Designing a helical minibinder against a plant disease resistance domain

The target was a disease resistance N-terminal domain-containing protein from the Panicoideae grasses, possibly one domain of a larger chain. Its site was a largely helical surface mixing hydrophobic and charged side chains.

Target sequence: MAESLLLPVVRGVLGKAADALVQKVTAMWGLDDRRRELELKLLYVQPLLADAEAKAEADTEAGRAVRAWMRKLRSAAYQADDVLDDFQYEALHREAQSLRPATSKVRTVKIIKGA

Starting binder, 77 residues in two helices: MSEKEEKKEEKEEKKKSKKKLKKALIKFLEAILKILEILYQLAEFLLKQNPGDKRIKKYLKVIKELIKDFKEIKKAV

Predicted starting complex, target first:
Amino acid sequence: MAESLLLPVVRGVLGKAADALVQKVTAMWGLDDRRRELELKLLYVQPLLADAEAKAEADTEAGRAVRAWMRKLRSAAYQADDVLDDFQYEALHREAQSLRPATSKVRTVKIIKGA
Amino acid sequence: MSEKEEKKEEKEEKKKSKKKLKKALIKFLEAILKILEILYQLAEFLLKQNPGDKRIKKYLKVIKELIKDFKEIKKAV
């Protein structure tokens, strides 16, 4: 059961990475010529996660090894998701500098994280 | 004079904001590289289990390119 939830988290981080590169990184560091290529490559490798999930279901030494790598992926994916949220917050803060952050954005993030 | 002080403080605050964004971006790039490195190792193991699998060979090639690309981006930041 926990193994079946691992892959959506990793796919979610890879997808967010593609979006972040398209919208914020490339615009801020002049990397627009690389963004589409990176996005396509990130999407291309995602089926590997389905192959790994299928192998991880086996009650074999190979399946156990794959599950160990998938746990490493899960930990790294959660860390990357947190770091991406910090990056998106900093990018939004920079964009909203002409308006004070009295908007629901700051309060919404606090409420969501508190829940 | 106080107007100049406000402009200097505003410019310094924008400098701080860009430095914070740069630091967050570098951490994000490092986190993605860590995921890609683990994915590369996993793909190598899966290829060992089925050495003739052309799909996994292609995944390995693309992951290697991605690692190179993200390292170049990190260096440019």
């Amino acid at each position: 059961m926990a193994e079946s939830l691992l892959l959506p988290v990793v796919r979610g981080v890879l997808g967010k990475a593609a979006d972040a590169l398209v919208q914020k990184v490339t615009a801020m560091w002049g990397l627009d010529d690389r963004r589409r290529e990176l996005e396509l490559k990130l999407l291309y490798v995602q089926p590997l996660l389905a192959d790994a999930e299928a192998k991880a279901e086996a009650d074999t030494e190979a399946g156990r090894a794959v599950r160990a790598w998938m746990r490493k992926l899960r930990s790294a994916a959660y860390q990357a998701d947190d770091v991406l949220d910090d990056f998106q917050y900093e990018a939004l803060h920079r964009e909203a500098q002409s308006l004070r952050p009295a908007t629901s954005k700051v309060r919404t993030v606090k409420i969501i994280k508190g829940a | 004079m106080s107007e100049k002080e406000e402009k200097k403080e505003e410019k310094e605050e924008k400098k701080k904001s860009k430095k914070k964004l740069k630091k967050a971006l570098i951490k994000f790039l490092e986190a993605i590289l860590k995921i890609l490195e683990i994915l590369y190792q996993l793909a190598e193991f899966l290829l060992k289990q089925n050495p003739g699998d052309k799909r996994i060979k292609k995944y390995l090639k693309v992951i290697k390119e991605l690692i190179k690309d993200f390292k170049e981006i990190k260096k440019a930041v």

All structures and binding outcomes here were computed, not measured. Each mutant altered three binder residues of the working design, the best so far, which was initially the starting binder.

1. Ser17Trp, Leu39Ile and Arg55His had a likely negative binding outlook. In the first helix, Trp17 hydrogen-bonded to the backbone of target Glu90, and Ile39 added target Val45 and Leu49. In the second, His55 gave up the salt bridge to target Asp51, and binder Tyr59 and Val62 left target Val45. The losses apparently outweighed the gains.

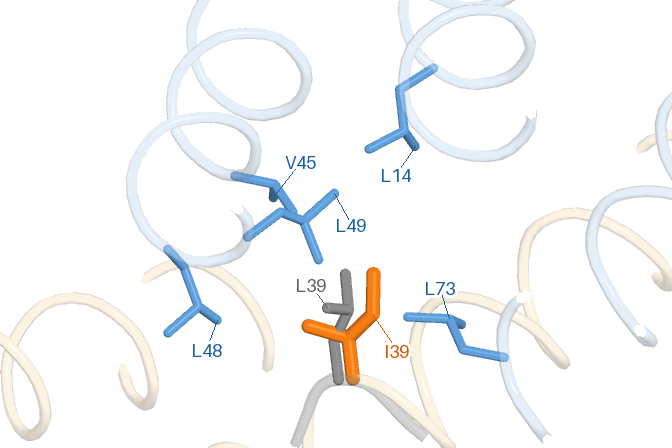
Leu39Ile near target Val45, Leu49 and Leu73, with the old side chain gray, the new one orange and target residues blue. Dashes in these pictures mark polar contacts in a single prediction; the text counts only contacts that most of the models share.

2. Our model suggested that Leu42Val, Tyr59Leu and Asp69Glu greatly hindered recognition. The shorter Val42 kept target Trp69 but lost Ala52 and Val66. Leu59 lost target Val45 and Pro47, and Glu69 bridged only target Lys41, where aspartate had also held Arg34. Both packing and charge pairing had thinned.

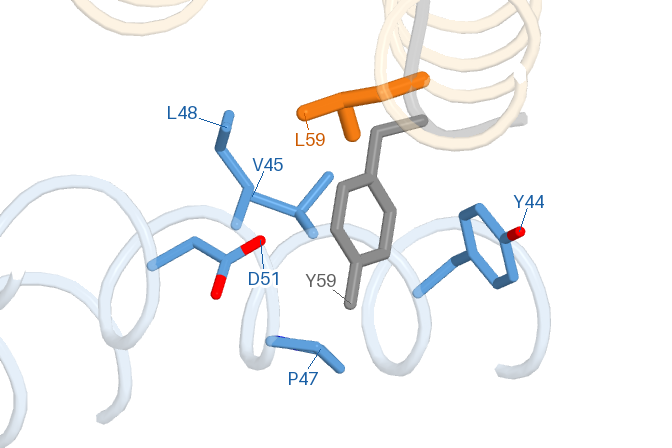
Tyr59Leu beside target Tyr44, Val45, Pro47 and Leu48.

3. The binder with Ser17Glu, Ile35His and Val62Met was predicted to be a much weaker hit than the working design. Glu17 touched target Arg94, and Met62 kept valine's partners. His35 added target Val13, Leu14 and Leu73, but burying a polar ring among hydrophobic residues may have been costly.

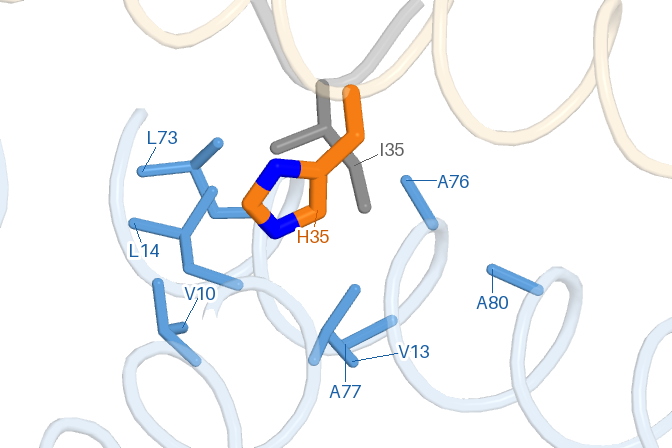
Ile35His among target Val13, Leu14, Leu73, Ala76 and Ala77.

4. The Phe28Trp, Arg55Leu and Val77Ile variant showed essentially unchanged predicted binding. Trp28 still lay against target Ala17 and Leu84, and Ile77 against target Trp29. Leu55 could not pair with target Asp51, so that salt bridge seemed dispensable and an unlikely sole explanation for mutant 1.

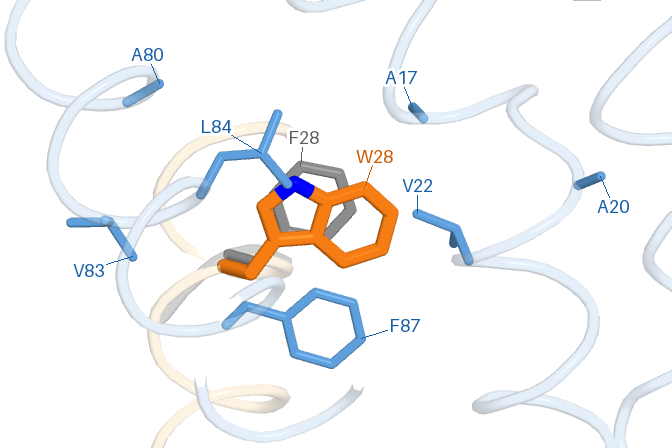
Phe28Trp near target Ala17, Leu84 and Phe87.

5. For Leu42Phe, Ala43Ile and Leu66Phe, the modelled outlook was strongly negative. Phe42 added target Leu48, which Ile43 also touched, and second-helix Phe66 added target Leu38. However, binder Gln41 lost target Trp69 and binder Phe45 lost target Val66. Three larger side chains may have crowded an already filled interface.

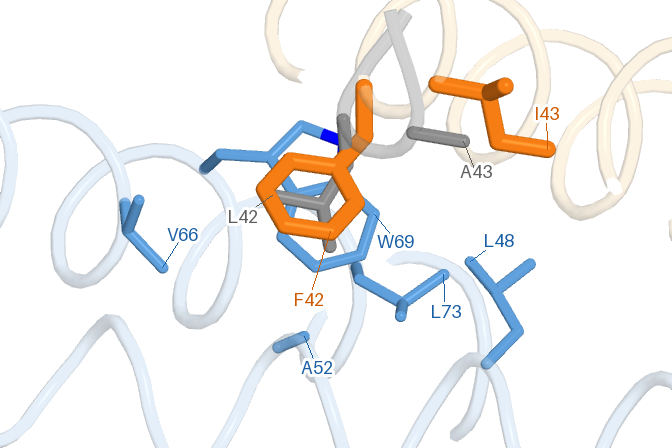
Leu42Phe and Ala43Ile beside target Leu48, Ala52, Val66 and Trp69.

6. Our model suggested that Leu21Met, Leu25Arg and Leu66Asp severely impaired recognition. The binder shifted, and Met21 lost target Met28 and Ala91. Arg25 hydrogen-bonded to the backbone of target Trp29 but left Val25 and Phe87. Asp66 paired with target Lys41 while losing Leu42 and Val45. Charges probably suited these hydrophobic patches poorly.

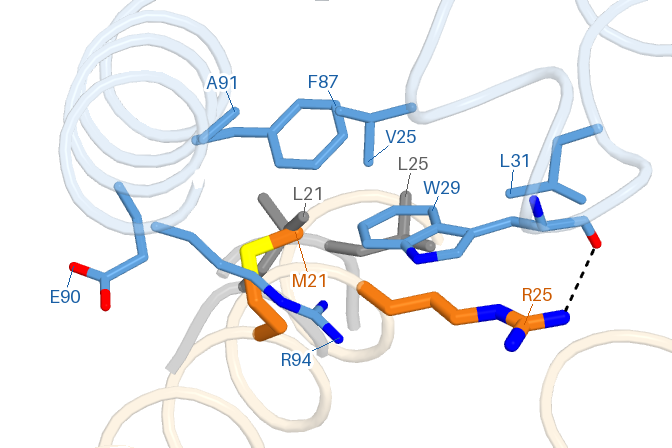
Leu21Met and Leu25Arg near target Val25, Trp29, Phe87 and Glu90.

7. With Lys27Leu, Leu42Met and Glu72Phe, the binder was predicted to be comparable to the working design. Position 27 still only grazed the target, and Phe72 gave up a salt bridge to target Arg34. Met42 kept target Ala52 and Trp69 and exchanged Val66 for Leu73, suggesting that a flexible hydrophobic chain could replace leucine.

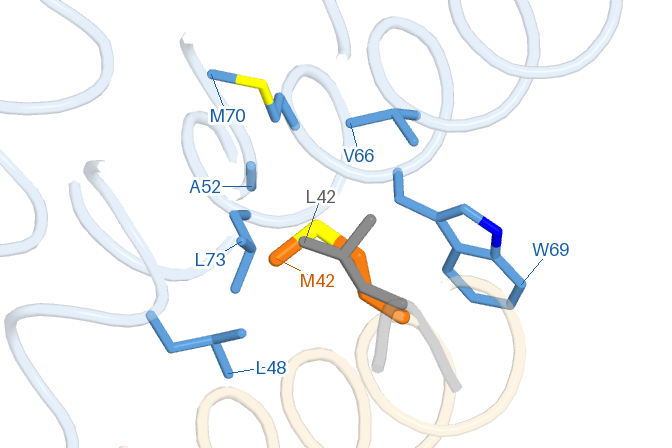
Leu42Met among target Ala52, Val66, Trp69 and Leu73.

8. The Leu42Lys, Ile63Val and Asp69Tyr variant showed far poorer predicted binding. It could not be placed reliably on the target, so its contacts were unknown. Plausibly, it suffered from putting a charge at a hydrophobic position while removing the acid that had paired with target Arg34 and Lys41.

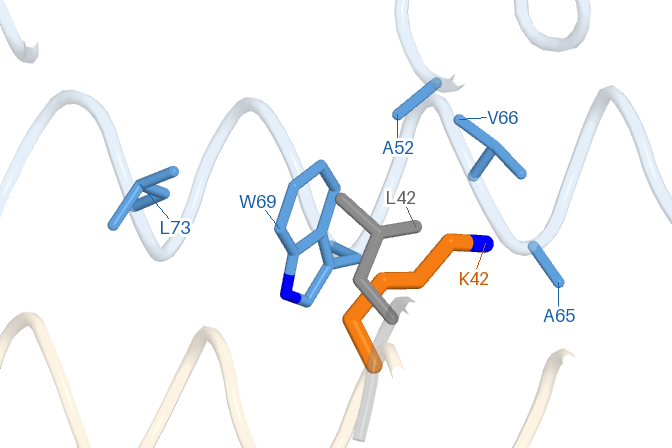
Leu42Lys with target Ala52, Val66, Trp69 and Leu73.

9. Gln41Tyr, Leu42Lys and Glu65Lys had a very unfavorable predicted outlook. The binder adopted a different pose, with Tyr41 lacking a steady partner and Lys42 against target Trp29 and Phe87. Lys65 hydrogen-bonded to target Gln79, whereas glutamate had bridged target Lys41. Both lysines probably disfavored the original arrangement.

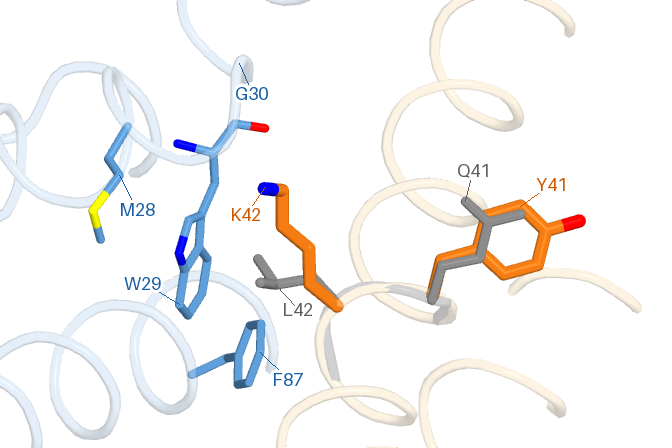
Leu42Lys and Gln41Tyr near target Met28, Trp29 and Phe87, with the old binder laid onto the new pose.

10. Our model suggested that Gln41Asn, Ala43Gly and Ile63Pro hindered recognition. Asn41 retained target Trp69, but Gly43 scarcely reached target Leu48, and Pro63 lost target Val45. Glycine and proline both tend to destabilize helices, which may have loosened the packing.

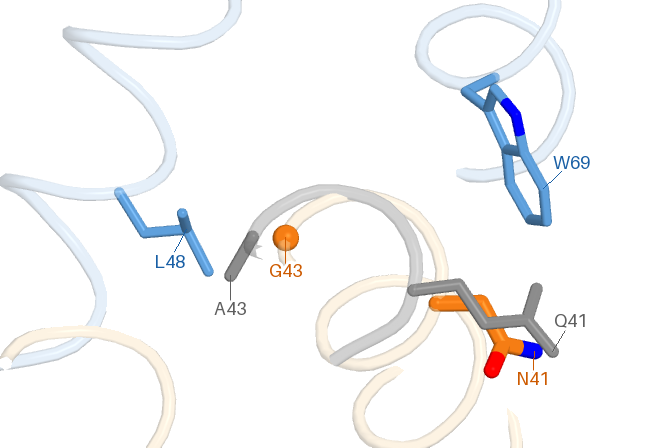
Gln41Asn and Ala43Gly beside target Trp69 and Leu48.

11. The binder carrying Lys14Glu, Ala31Ser and Val77Ala was a comparable predicted hit to the working design. Position 14 remained marginal, and the small Ser31 still fitted against target Ala80. Terminal Ala77 nearly lost target Trp29, a contact that apparently mattered little.

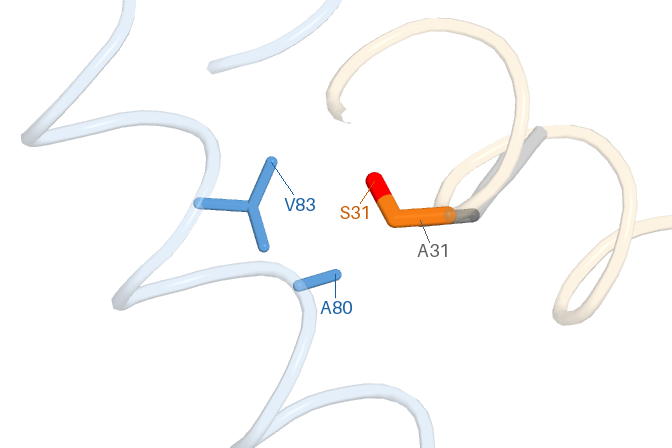
Ala31Ser next to target Ala80 and Val83.

12. The Lys18Trp, Leu21Tyr and Ala76Met variant showed little change in computed binding. Trp18 stayed on target Arg94, and Met76 reached target Trp29. Tyr21 traded target Met28 and Glu90 for Lys24 and Arg94. This end of the interface seemed to accommodate bulk without rewarding it.

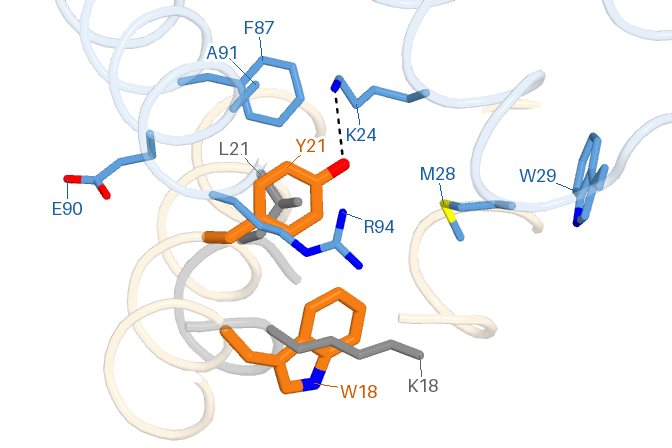
Leu21Tyr and Lys18Trp near target Lys24, Phe87, Ala91 and Arg94.

13. For Lys18Arg, Phe45Arg and Tyr59Phe, the predicted outlook was sharply negative. Arg18 sat close to the like charge of target Arg94. Arg45 kept target Ala65 but lost Ala62, Val66 and Trp69, while Phe59 lost target Tyr44 and Pro47. Any of the three could have contributed.

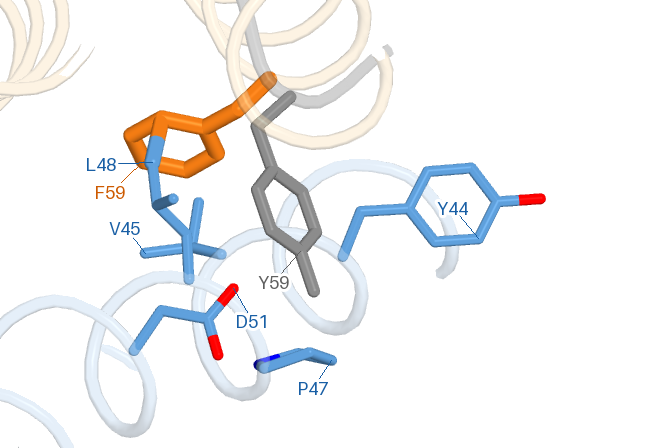
Tyr59Phe beside target Tyr44, Pro47, Leu48 and Asp51.

14. Our model suggested that Gln49Met, Tyr59Phe and Asp69Asn greatly weakened recognition. Met49 gained packing against target Lys55 and Ala62, but Phe59 lost target Val45 and Pro47. Neutral Asn69 offered target Arg34 a hydrogen bond in place of aspartate's two salt bridges. Both second-helix mutations were plausible causes. The starting binder was still the working design.

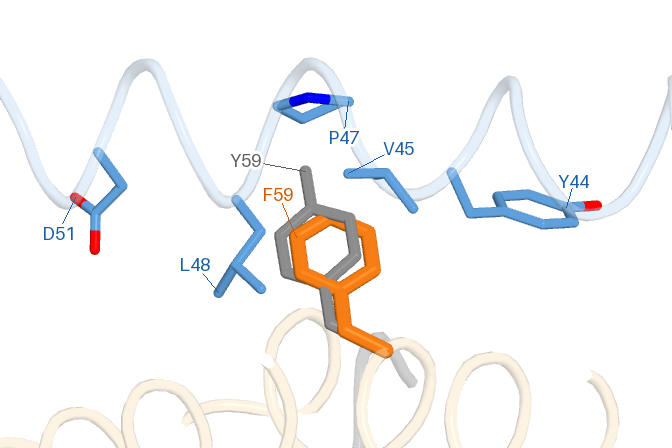
Tyr59Phe near target Tyr44, Val45, Pro47 and Leu48.

15. The binder with Leu21Val, Phe28Gly and Leu39Met was predicted to be a stronger hit than the working design. Val21 lay against target Glu90 and Arg94, and Gly28 relinquished the ring's packing on target Ala17 and Leu84. Met39 extended from target Leu73 to Val45, Leu48 and Leu49. Nearby, binder Ala31 and Ile35 gained contacts, so less bulk may have allowed closer seating. No mutation was tested alone, and all three were carried forward.

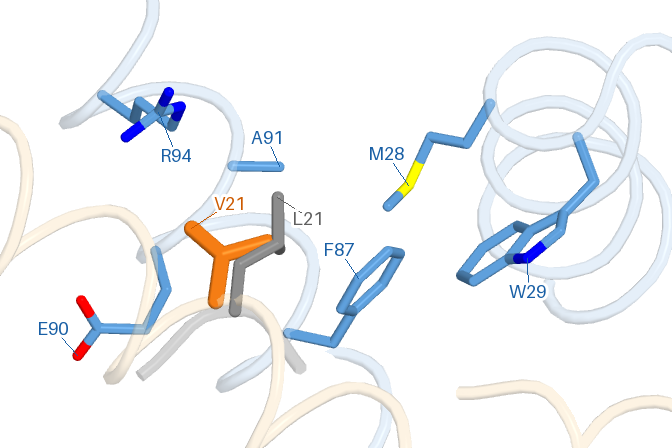
Leu21Val near target Met28, Phe87, Glu90 and Arg94.

16. The Glu13Trp, Leu25Ala and Lys58Gly variant showed better predicted binding than mutant 15. Trp13 packed against target Gln97, which glutamate had only brushed. Ala25 kept target Trp29 and Phe87 while losing Leu21 and Val25, and Gly58 largely released target Tyr44. Binder Lys22 now reached target Trp29, perhaps through room left by alanine. This mutant became the working design.

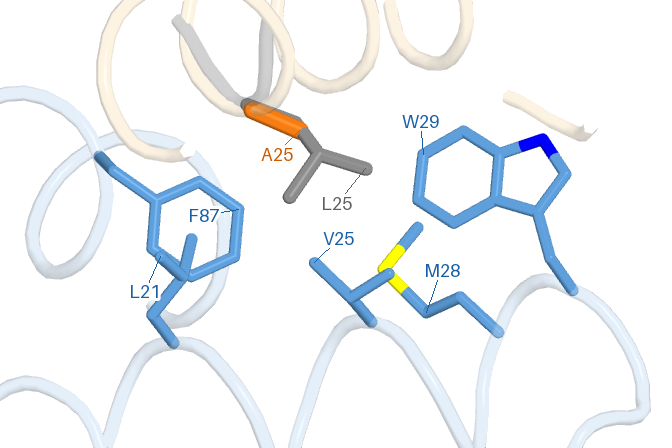
Leu25Ala beside target Leu21, Val25, Trp29 and Phe87.

17. Glu6Phe, Lys16Leu and Lys20Arg had a likely neutral binding outlook against mutant 16. Phe6 touched target Lys105, position 16 still had no steady partner, and Arg20 formed a salt bridge with target Glu90. These peripheral additions seemed to count for little.

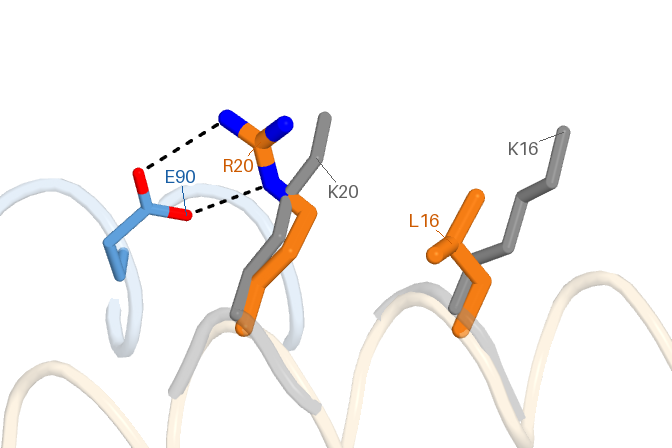
Lys20Arg and Lys16Leu with target Glu90.

18. Our model suggested that Glu6Phe, Ile35Val and Ile38Thr hardly affected recognition. Phe6 lay against target Ala102 and Thr103. Val35 kept target Ala76 but lost Leu73 and Ala77, while Thr38 preserved contact with target Lys72 and Leu73. Smaller branched side chains appeared adequate here.

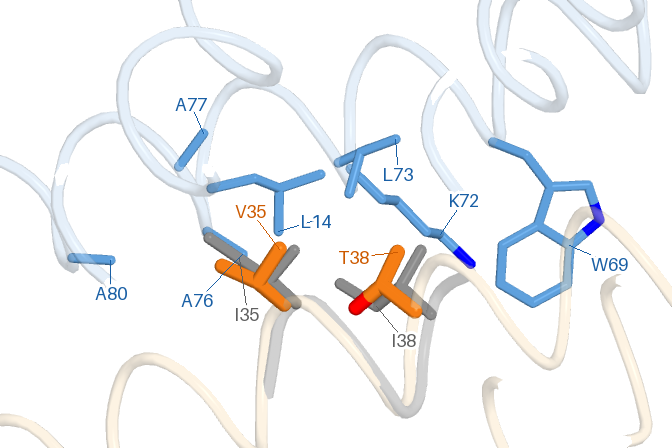
Ile35Val and Ile38Thr near target Lys72, Leu73, Ala76 and Ala77.

19. With Ala24Val, Gln41Trp and Phe45Met, the binder was predicted to roughly match the working design. Val24 kept target Phe87 and traded Glu90 for Asp86, and Trp41 stayed on target Trp69. Met45 retained target Ala65, Val66 and Trp69, suggesting that hydrophobic character mattered more there than a ring.

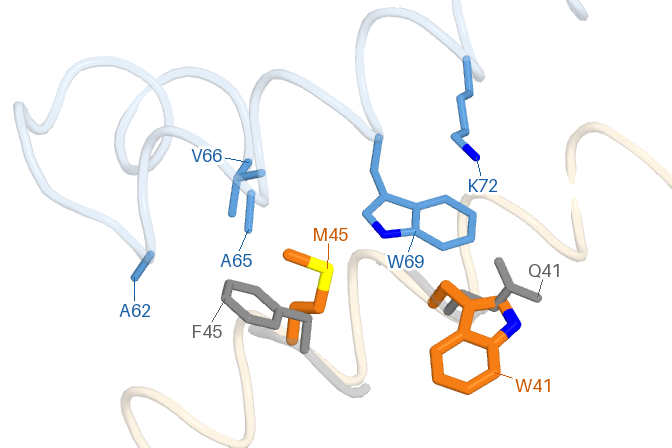
Phe45Met and Gln41Trp near target Ala65, Val66 and Trp69.

The best design overall was mutant 16, carrying Glu13Trp, Leu21Val, Leu25Ala, Phe28Gly, Leu39Met and Lys58Gly. It was predicted to bind better than the starting binder, with a confidently modelled interface.

Final sequence: MSEKEEKKEEKEWKKKSKKKVKKAAIKGLEAILKILEIMYQLAEFLLKQNPGDKRIKGYLKVIKELIKDFKEIKKAV

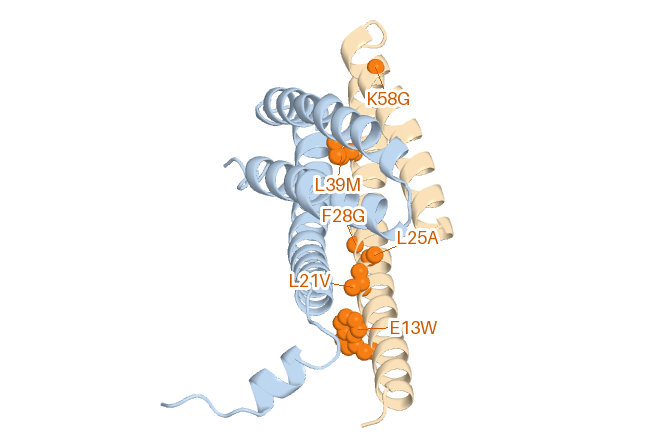
The final complex, with the target pale blue, the binder pale orange and side chains that differ from the start as orange spheres.

Because mutations came in threes, the preferences at single positions remained inferences. On the binder's first helix, the predictions favored leucine or methionine at 42 and phenylalanine or methionine at 45, around target Trp69. They also favored isoleucine or valine at 35, methionine at 39, and small residues at 21, 25 and 28, together with tryptophan at 13.

On the second helix, they favored keeping Tyr59 against target Tyr44, Pro47 and Leu48, Leu66 against target Leu42 and Val45, and Asp69 paired with target Arg34 and Lys41. The salt bridges from binder positions 55 and 72 appeared optional. The predictions argued against charges at binder positions 25, 42, 45 and 66, histidine at 35, proline at 63, and added bulk across 42, 43 and 66.